# An antibody against the S1 domain of polyribonucleotide nucleotidyltransferase

Our target was the S1 motif domain of polyribonucleotide nucleotidyltransferase, an RNA-degrading enzyme, from Wolbachia pipientis subsp. Culex pipiens. The site spanned strands and loops, mixing hydrophobic and charged residues.

Here is the target: GSIIDAKVVKIEKSIVELELLNGRKGKMHISEVANQHVESIEDILKQGDTFKALIIDFEKGGCPKLSRR

And here is the starting antibody Fv: VH: QVQLVESGGGVVRPGRSLRLSCAASGFNIRNFKMNWVRQAPGKGLEWVAYIIIVVNKIYYRDSVKGRFTISRDDSKNTLYLQMNSLRTEDTAVYYCARTPLPLVLEEPIIAEFDVWGLGTTVTVSS VL: DIVMTQSPLSLSVTPGEPASISCRSSQSLVKSDGNNLFDWYLQKPGHSPQLLIYLASKRFSGVPDRFSGSGSGTEYTLKISRVEAEDVGVYYCMQRHADPDTFGQGTKLEIK

Here is the predicted structure of the unmutated complex.
């Protein structure tokens, strides 16, 4: 997998929508936010936060799935 | 010029093996999802397998799982399909095809199979 | 597996006249972002398939604007406004909503 820079755009209950290189979109599931159990994504991340993440998969439409773990 | 060229097809008896190659030019296969798609004589198209190199993800259609192995050699920019335990129903023209990944293009085209190879014919008969 | 059903399976068209090909999926192909993960391909006689339409309605590079795609959910249509001799071949619909990708049976277009 590849490590890339990601920026939080929108936080849903179980999904974080991310902005990646050149404005491309990505997604991160709540289970991928941290190694510890996360009750709410908003306890850990806020809109505008940036971090490095690993690309772990692609959706059928091509959207990358990311992990902070 | 973007191009895919398959080779390695032939006529074999059931139970034998063949290895197909797909040589890519004009792009790096590591930046794409790479696929094998086949077409039996007089029939429609059937997806066989894909590999997404950057995430080490491989997926096979059920009817070939355990018998076929998709792989690649990045230094030769070549995709492979090792076909073991061939059956008469595997008789087809085999195409390789690429799928863009969003992180490769500035203006991503979210499409499937945007470039196809020329095809190589596999005939499995007794 | 998602079943893709094309109609008609064969079509004979007078040059200059329109043509329409339908494709129905056994389940919805719409993703949460609103995109229909559905494409059309043409295989001309003696050639490899080529992409025509992606995401149900977007023309691939180099595809003439007489080709148009429409539809959503489980029903999709390819239209050719004025059929030309070069349009002869077999048209396939394909879904990429779920693995494995699956194609329709094909629609053979011929010139009268």
């Amino acid at each position: 997998g590849s490590i890339i820079d990601a920026k939080v755009v929108k936080i849903e209950k179980s999904i974080v929508e991310l902005e990646l290189l050149n404005g491309r979109k990505g997604k991160m599931h709540i289970s991928e936010v941290a190694n510890q159990h996360v009750e709410s994504i908003e306890d850990i991340l806020k809109q505008g936060d940036t971090f490095k993440a690993l690309i772990i998969d692609f959706e059928k439409g091509g959207c990358p799935k990311l992990s902070r773990r | 010029q973007v191009q895919l060229v398959e080779s390695g097809g032939g006529v074999v008896r059931p139970g034998r093996s063949l290895r197909l190659s797909c040589a890519a030019s004009g792009f790096n296969i590591r930046n794409f999802k790479m696929n094998w798609v086949r077409q039996a004589p007089g029939k429609g198209l059937e997806w066989v397998a894909y590999i997404i190199i950057v995430v080490n993800k491989i997926y096979y259609r059920d009817s070939v799982k355990g018998r076929f192995t998709i792989s690649r050699d990045d230094s030769k920019n070549t995709l492979y399909l090792q076909m073991n335990s061939l059956r008469t129903e595997d008789t087809a023209v085999y195409y390789c095809a690429r799928t863009p990944l969003p992180l490769v293009l500035e203006e991503p085209i979210i499409a499937e199979f945007d470039v196809w190879g020329l095809g190589t014919t596999v005939t499995v008969s007794s | 597996d998602i079943v893709m059903t094309q109609s008609p399976l064969s079509l004979s068209v007078t040059p200059g006249e329109p043509a329409s090909i339908s494709c129905r999926s056994s389940q919805s192909l719409v993703k949460s972002d609103g995109n229909n993960l559905f494409d059309w391909y043409l295989q001309k006689p003696g050639h490899s398939p080529q992409l025509l339409i992606y995401l149900a309605s977007k023309r691939f590079s180099g595809v003439p604007d007489r080709f148009s795609g429409s539809g959503s959910g489980t029903e999709y249509t390819l239209k050719i406004s004025r059929v030309e001799a070069e349009d002869v071949g077999v048209y396939y619909c394909m879904q990429r909503h779920a693995d494995p990708d699956t194609f329709g049976q094909g629609t053979k277009l011929e010139i009268k």

Numbering runs sequentially along each chain, and antibody residues are marked VH or VL. Every structure and binding change I describe was computed, and none was measured. Each variant was built on, and compared with, the best so far: the working design.

## Tyrosine in place of VH Leu101

Tyrosine in place of VH Leu101, in CDR-H3, was predicted to weaken binding. Neither this variant nor the start could be placed reliably on the target, so contacts offered no explanation.

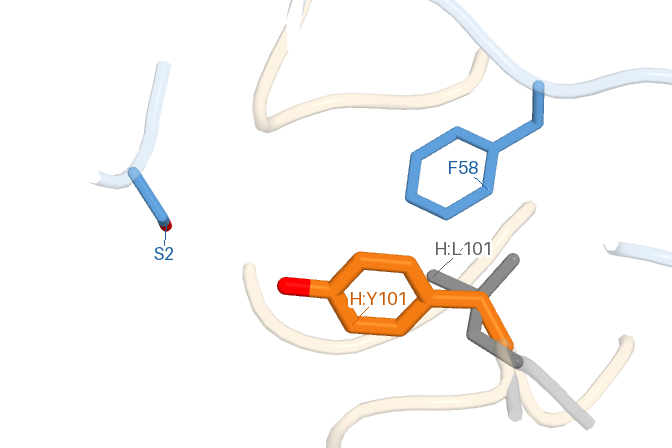
Tyrosine (orange) in place of VH Leu101 (gray), with target Ser2 and Phe58 (blue). The close-ups each come from a single predicted structure, whose polar contacts are dashed; the text goes by what most predictions agree on, which may be fewer bonds.

## Threonine in place of VH Ile52

With threonine in place of VH Ile52, in CDR-H2, predicted affinity fell. The pose remained uncertain, leaving the cause open.

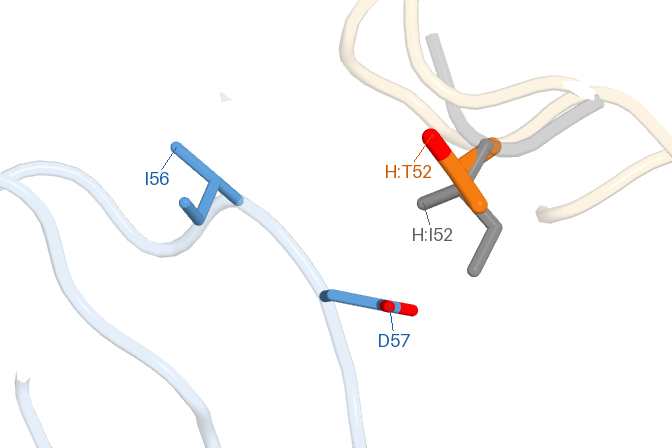
Threonine in place of VH Ile52, with target Ile56 and Asp57, the old binder overlaid on the new pose.

## Tryptophan in place of VH Val55, glutamine in place of VH Leu105

This pair, in CDR-H2 and CDR-H3 respectively, made the antibody less likely to bind, by the model. There was still no trustworthy pose, and the start remained the working design.

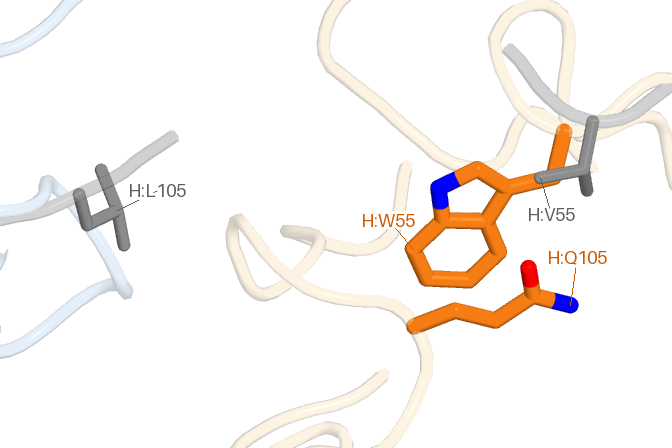
Tryptophan and glutamine in place of VH Val55 and Leu105, the old binder overlaid on the new pose.

## Phenylalanine in place of VH Val104

Phenylalanine in place of VH Val104, in CDR-H3, was predicted to strengthen binding. The antibody now took a well-defined pose, with the new ring against target Phe58. That aromatic pairing plausibly helped anchor the loop, and the mutation was kept.

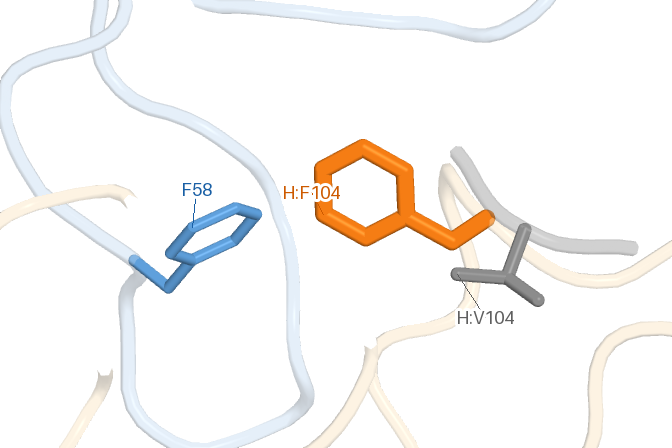
Phenylalanine in place of VH Val104, with target Phe58.

## Leucine in place of VH Ile52, glutamine in place of VH Leu101

With these mutations in CDR-H2 and CDR-H3, predicted affinity fell sharply. Both original side chains had rested on target Phe58, and the pose became uncertain again. The hydrophobic cluster around that ring was probably disrupted, though we cannot divide the blame.

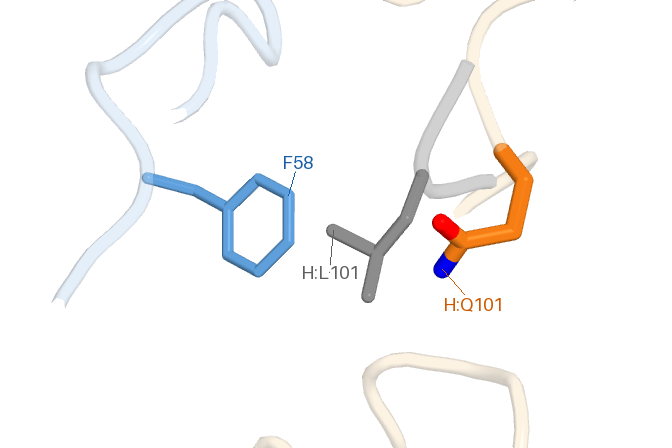
Glutamine in place of VH Leu101, with target Phe58, the variant overlaid on the earlier pose.

## Aspartate in place of VL Ser32

Aspartate in place of VL Ser32, in CDR-L1, was predicted to boost binding. Serine had lacked a consistent partner, whereas aspartate formed a salt bridge with target Lys27, apparently outweighing repulsion from nearby target Glu59. VH Leu103 also gained contact with target Leu21. This became the working design.

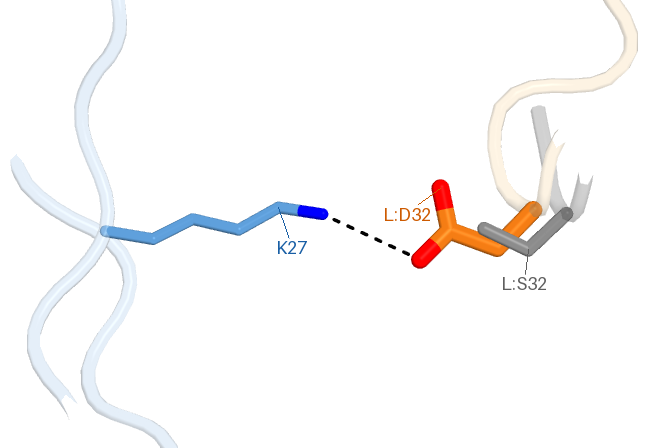
Aspartate in place of VL Ser32, with target Lys27.

## Glutamine in place of VL Asp32

Predicted affinity was lower with glutamine in place of that new VL Asp32. The salt bridge vanished, as did packing of VH Leu103 against target Leu21 and VL Lys31 against target Glu59. Serine and glutamine are both polar but neutral, so charge seemed to be what counted. Aspartate stayed.

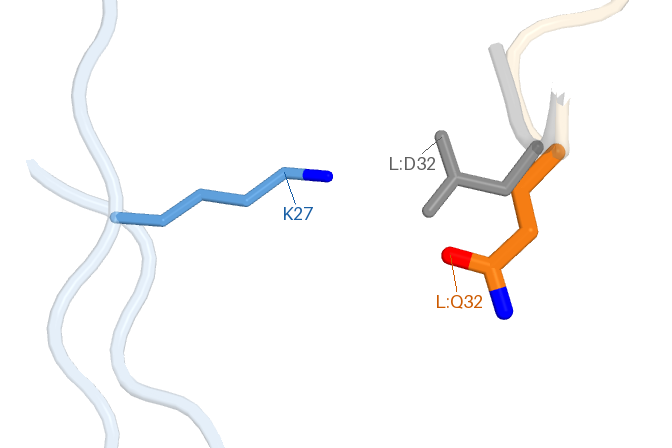
Glutamine in place of VL Asp32, with target Lys27.

## Glutamate in place of VH Pro108, glycine in place of VL Arg96

With these mutations in CDR-H3 and CDR-L3, predicted affinity rose, and both were carried forward. Glutamate lay against target Arg24, as proline had. VL Arg96 had grazed target Lys60 and Gly61, while glycine grazed only the lysine.

Elsewhere, VH Glu112 gained a salt bridge to target Lys60 and VL Leu37 met target Gly61, while VH Val54 and VH Pro102 lost packing against target Phe58 and Gly62, respectively. Adding an acid and removing a base may both have suited this positive patch, but neither was tried alone.

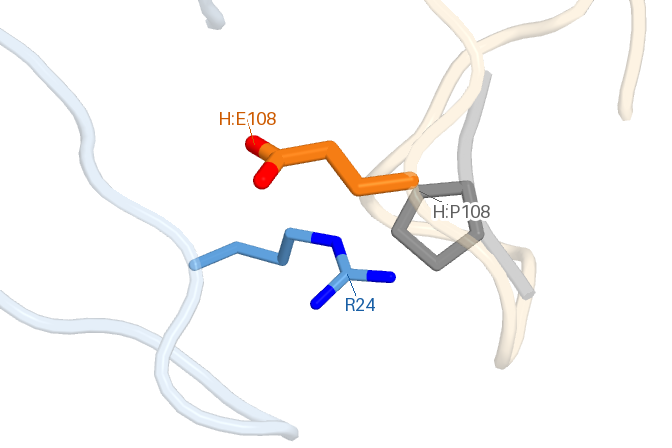
Glutamate in place of VH Pro108, with target Arg24.

## Glycine in place of VH Leu103

Glycine in place of VH Leu103, in CDR-H3, left the antibody far less likely to bind, by the model. Consider what leucine had covered: target Leu20, Leu21, Arg24, Ile55, Phe58 and Pro64. Glycine only brushed the arginine. Other residues picked up contacts, but apparently could not compensate for uncovering this largely hydrophobic patch.

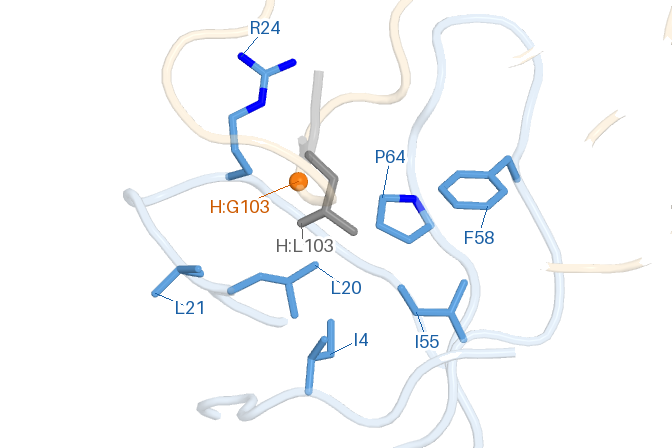
Glycine in place of VH Leu103, with target Ile4, Leu20, Leu21, Arg24, Ile55, Phe58 and Pro64.

## Lysine in place of VH Leu105

Lysine in place of VH Leu105, in CDR-H3, was predicted to diminish binding. Its backbone hydrogen bond to target Arg24 survived, but VH Leu103, VH Glu108 and VL Lys31 lost packing against target Leu21, Arg24 and Glu59, respectively. Positive charge near the arginine may have unsettled the fit.

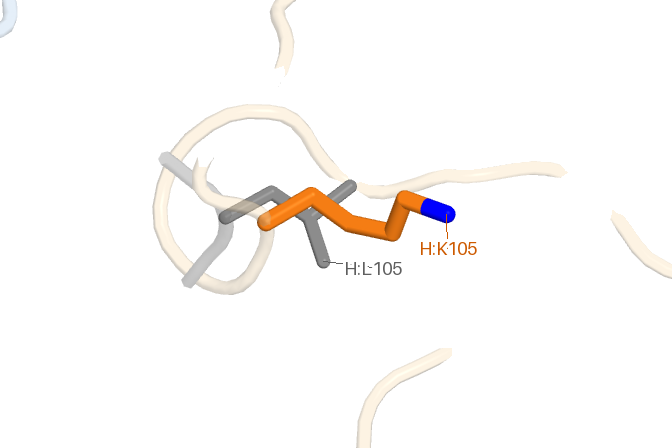
Lysine in place of VH Leu105.

## Lysine in place of VH Pro102

Predicted affinity was much lower with lysine in place of VH Pro102, in CDR-H3. Proline's backbone had hydrogen-bonded to target Arg24. Lysine traded that for packing and a backbone hydrogen bond with target Gly62, while VH Leu103 came away from target Leu20, Leu21 and Arg24. Proline's rigidity had probably held its neighbour in position.

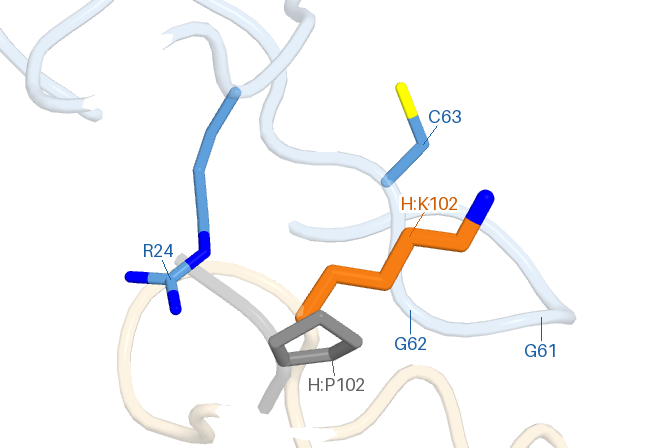
Lysine in place of VH Pro102, with target Arg24, Gly61, Gly62 and Cys63.

## Proline in place of VH Ile110

Proline in place of VH Ile110, in CDR-H3, was predicted to weaken binding. Isoleucine had sat against target Gly61, which proline scarcely reached. VL Lys31 also exchanged packing against target Glu59 for a hydrogen bond to the backbone of target Lys60. Isoleucine likely covered the glycine's exposed backbone better.

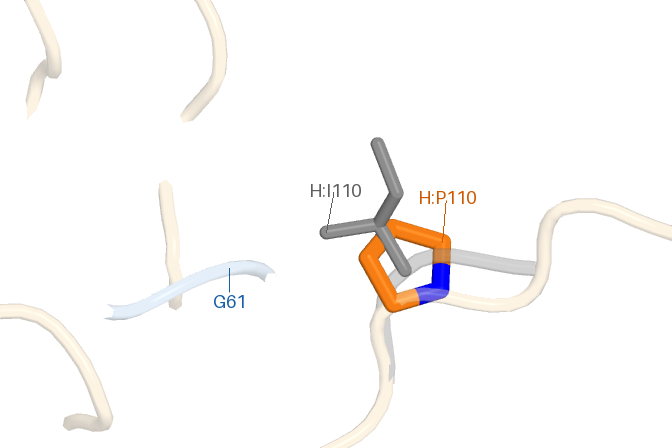
Proline in place of VH Ile110, with target Gly61.

## Aspartate in place of VL Ala98

Aspartate in place of VL Ala98, in CDR-L3, left predicted affinity about the same. Both residues merely skimmed target Lys60, although VL Lys31 gained contact with it. The acid formed no salt bridge, perhaps explaining why it added nothing. Alanine stayed.

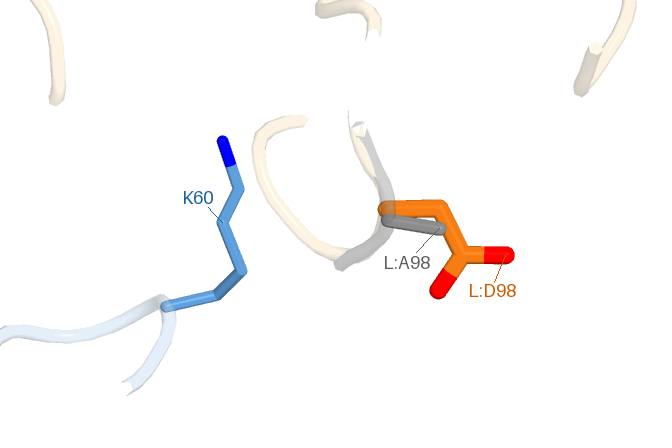
Aspartate in place of VL Ala98, with target Lys60.

## Tyrosine in place of VL His97

With tyrosine in place of VL His97, also in CDR-L3, predicted affinity was essentially unchanged. Either ring made only glancing contact with target Lys60, suggesting a peripheral position. VH Leu103 lost contact with target Ile55 at no evident cost, and histidine was retained.

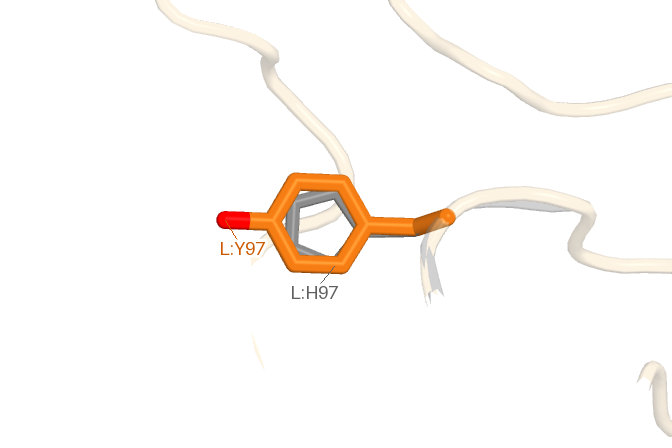
Tyrosine in place of VL His97.

## Isoleucine in place of VH Phe104

Isoleucine in place of VH Phe104 was predicted to diminish binding greatly. Where the ring had met target Phe58, isoleucine found no lasting contact, and packing elsewhere against target Leu21, Arg24 and Glu59 was lost. Recall that valine also fared worse here: hydrophobicity seemed insufficient without the ring's reach and flat face.

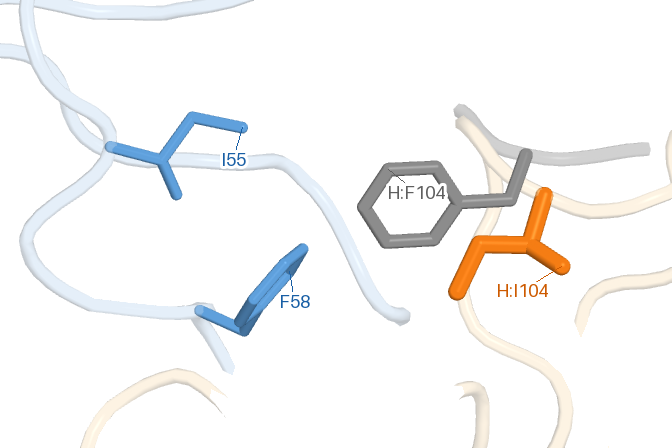
Isoleucine in place of VH Phe104, with target Ile55 and Phe58.

## Glutamine in place of VH Pro102

Predicted affinity fell with glutamine in place of VH Pro102. It kept the backbone hydrogen bond to target Arg24, added one to target Gly62, and packed against target Gly62 and Cys63. Yet VH Leu103 again lost target Leu20, Leu21 and Arg24, which seemingly mattered more. Keeping the arginine bond and carrying no charge may explain why glutamine cost less than lysine.

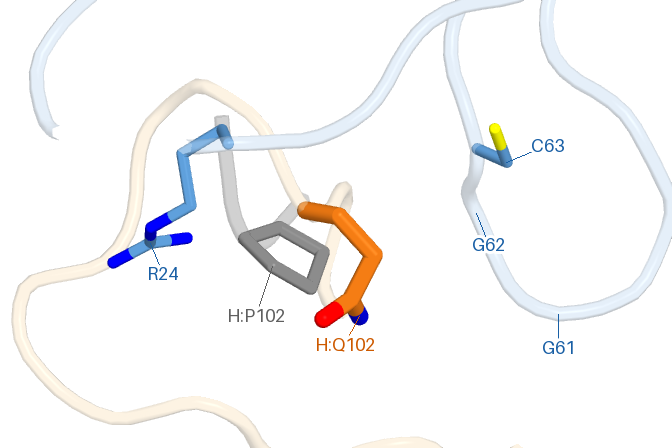
Glutamine in place of VH Pro102, with target Arg24, Gly61, Gly62 and Cys63.

## Aspartate in place of VL Leu37

Aspartate in place of VL Leu37, in CDR-L1, made the antibody less likely to bind, by the model. Leucine had nestled against target Lys60 and Gly61. Aspartate hardly reached either, and VL Lys31 lost its salt bridge to target Glu59 while gaining a hydrogen bond to the backbone of target Lys60. Even beside a lysine, this position appeared to need nonpolar bulk.

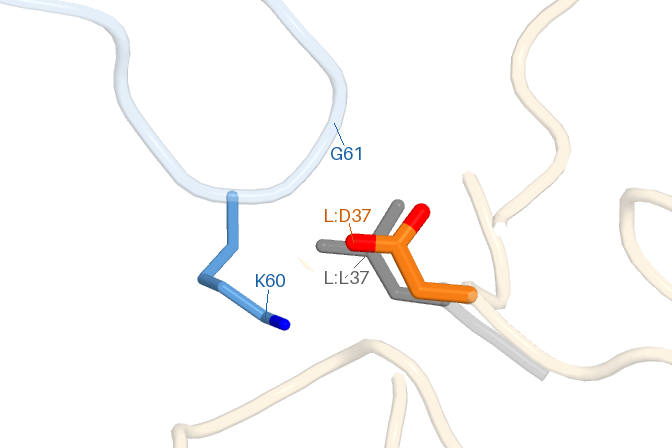
Aspartate in place of VL Leu37, with target Lys60 and Gly61.

## What this target wants from a binder

The best design carried VH Phe104, VH Glu108, VL Asp32 and VL Gly96, and its predicted affinity was far higher than the start's.

Here is its sequence: VH: QVQLVESGGGVVRPGRSLRLSCAASGFNIRNFKMNWVRQAPGKGLEWVAYIIIVVNKIYYRDSVKGRFTISRDDSKNTLYLQMNSLRTEDTAVYYCARTPLPLFLEEEIIAEFDVWGLGTTVTVSS VL: DIVMTQSPLSLSVTPGEPASISCRSSQSLVKDDGNNLFDWYLQKPGHSPQLLIYLASKRFSGVPDRFSGSGSGTEYTLKISRVEAEDVGVYYCMQGHADPDTFGQGTKLEIK

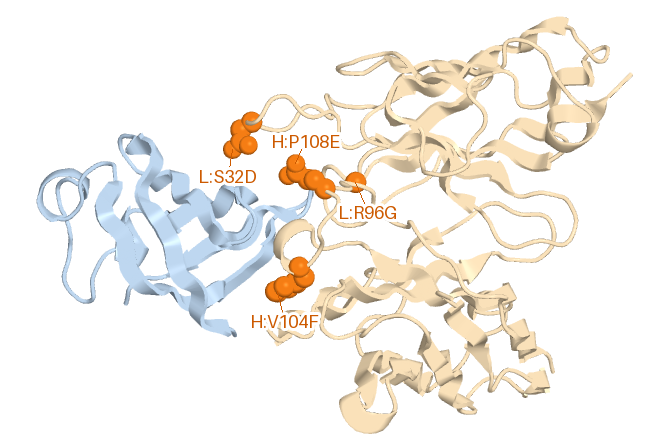
The final complex, target pale blue and binder pale orange, with side chains that differ from the start as orange spheres.

So what should you take away? The predictions favored a hydrophobic centre built from CDR-H3: leucine at VH 103 on the target's nonpolar patch, an aromatic ring at VH 104 against target Phe58, and proline at VH 102, probably to shape the loop. VH Ile52, Val55 and Leu101 completed the cluster around that target ring, while the CDR-H3 backbone hydrogen-bonded to target Arg24.

Around the centre, they favored acids within reach of a partner. VL Asp32 paired with target Lys27, and VH Glu112, VL Asp99 and VL Asp101 with target Lys60. VH Glu108 and VL Gly96 were supported only as a pair. Nonpolar side chains at VH 110 and VL 37 suited the loop around target Gly61.

By these predictions, avoid shrinking the central side chains or making them polar, putting lysine at VH 102 or 105, and trading good packing for a charge that forms no salt bridge.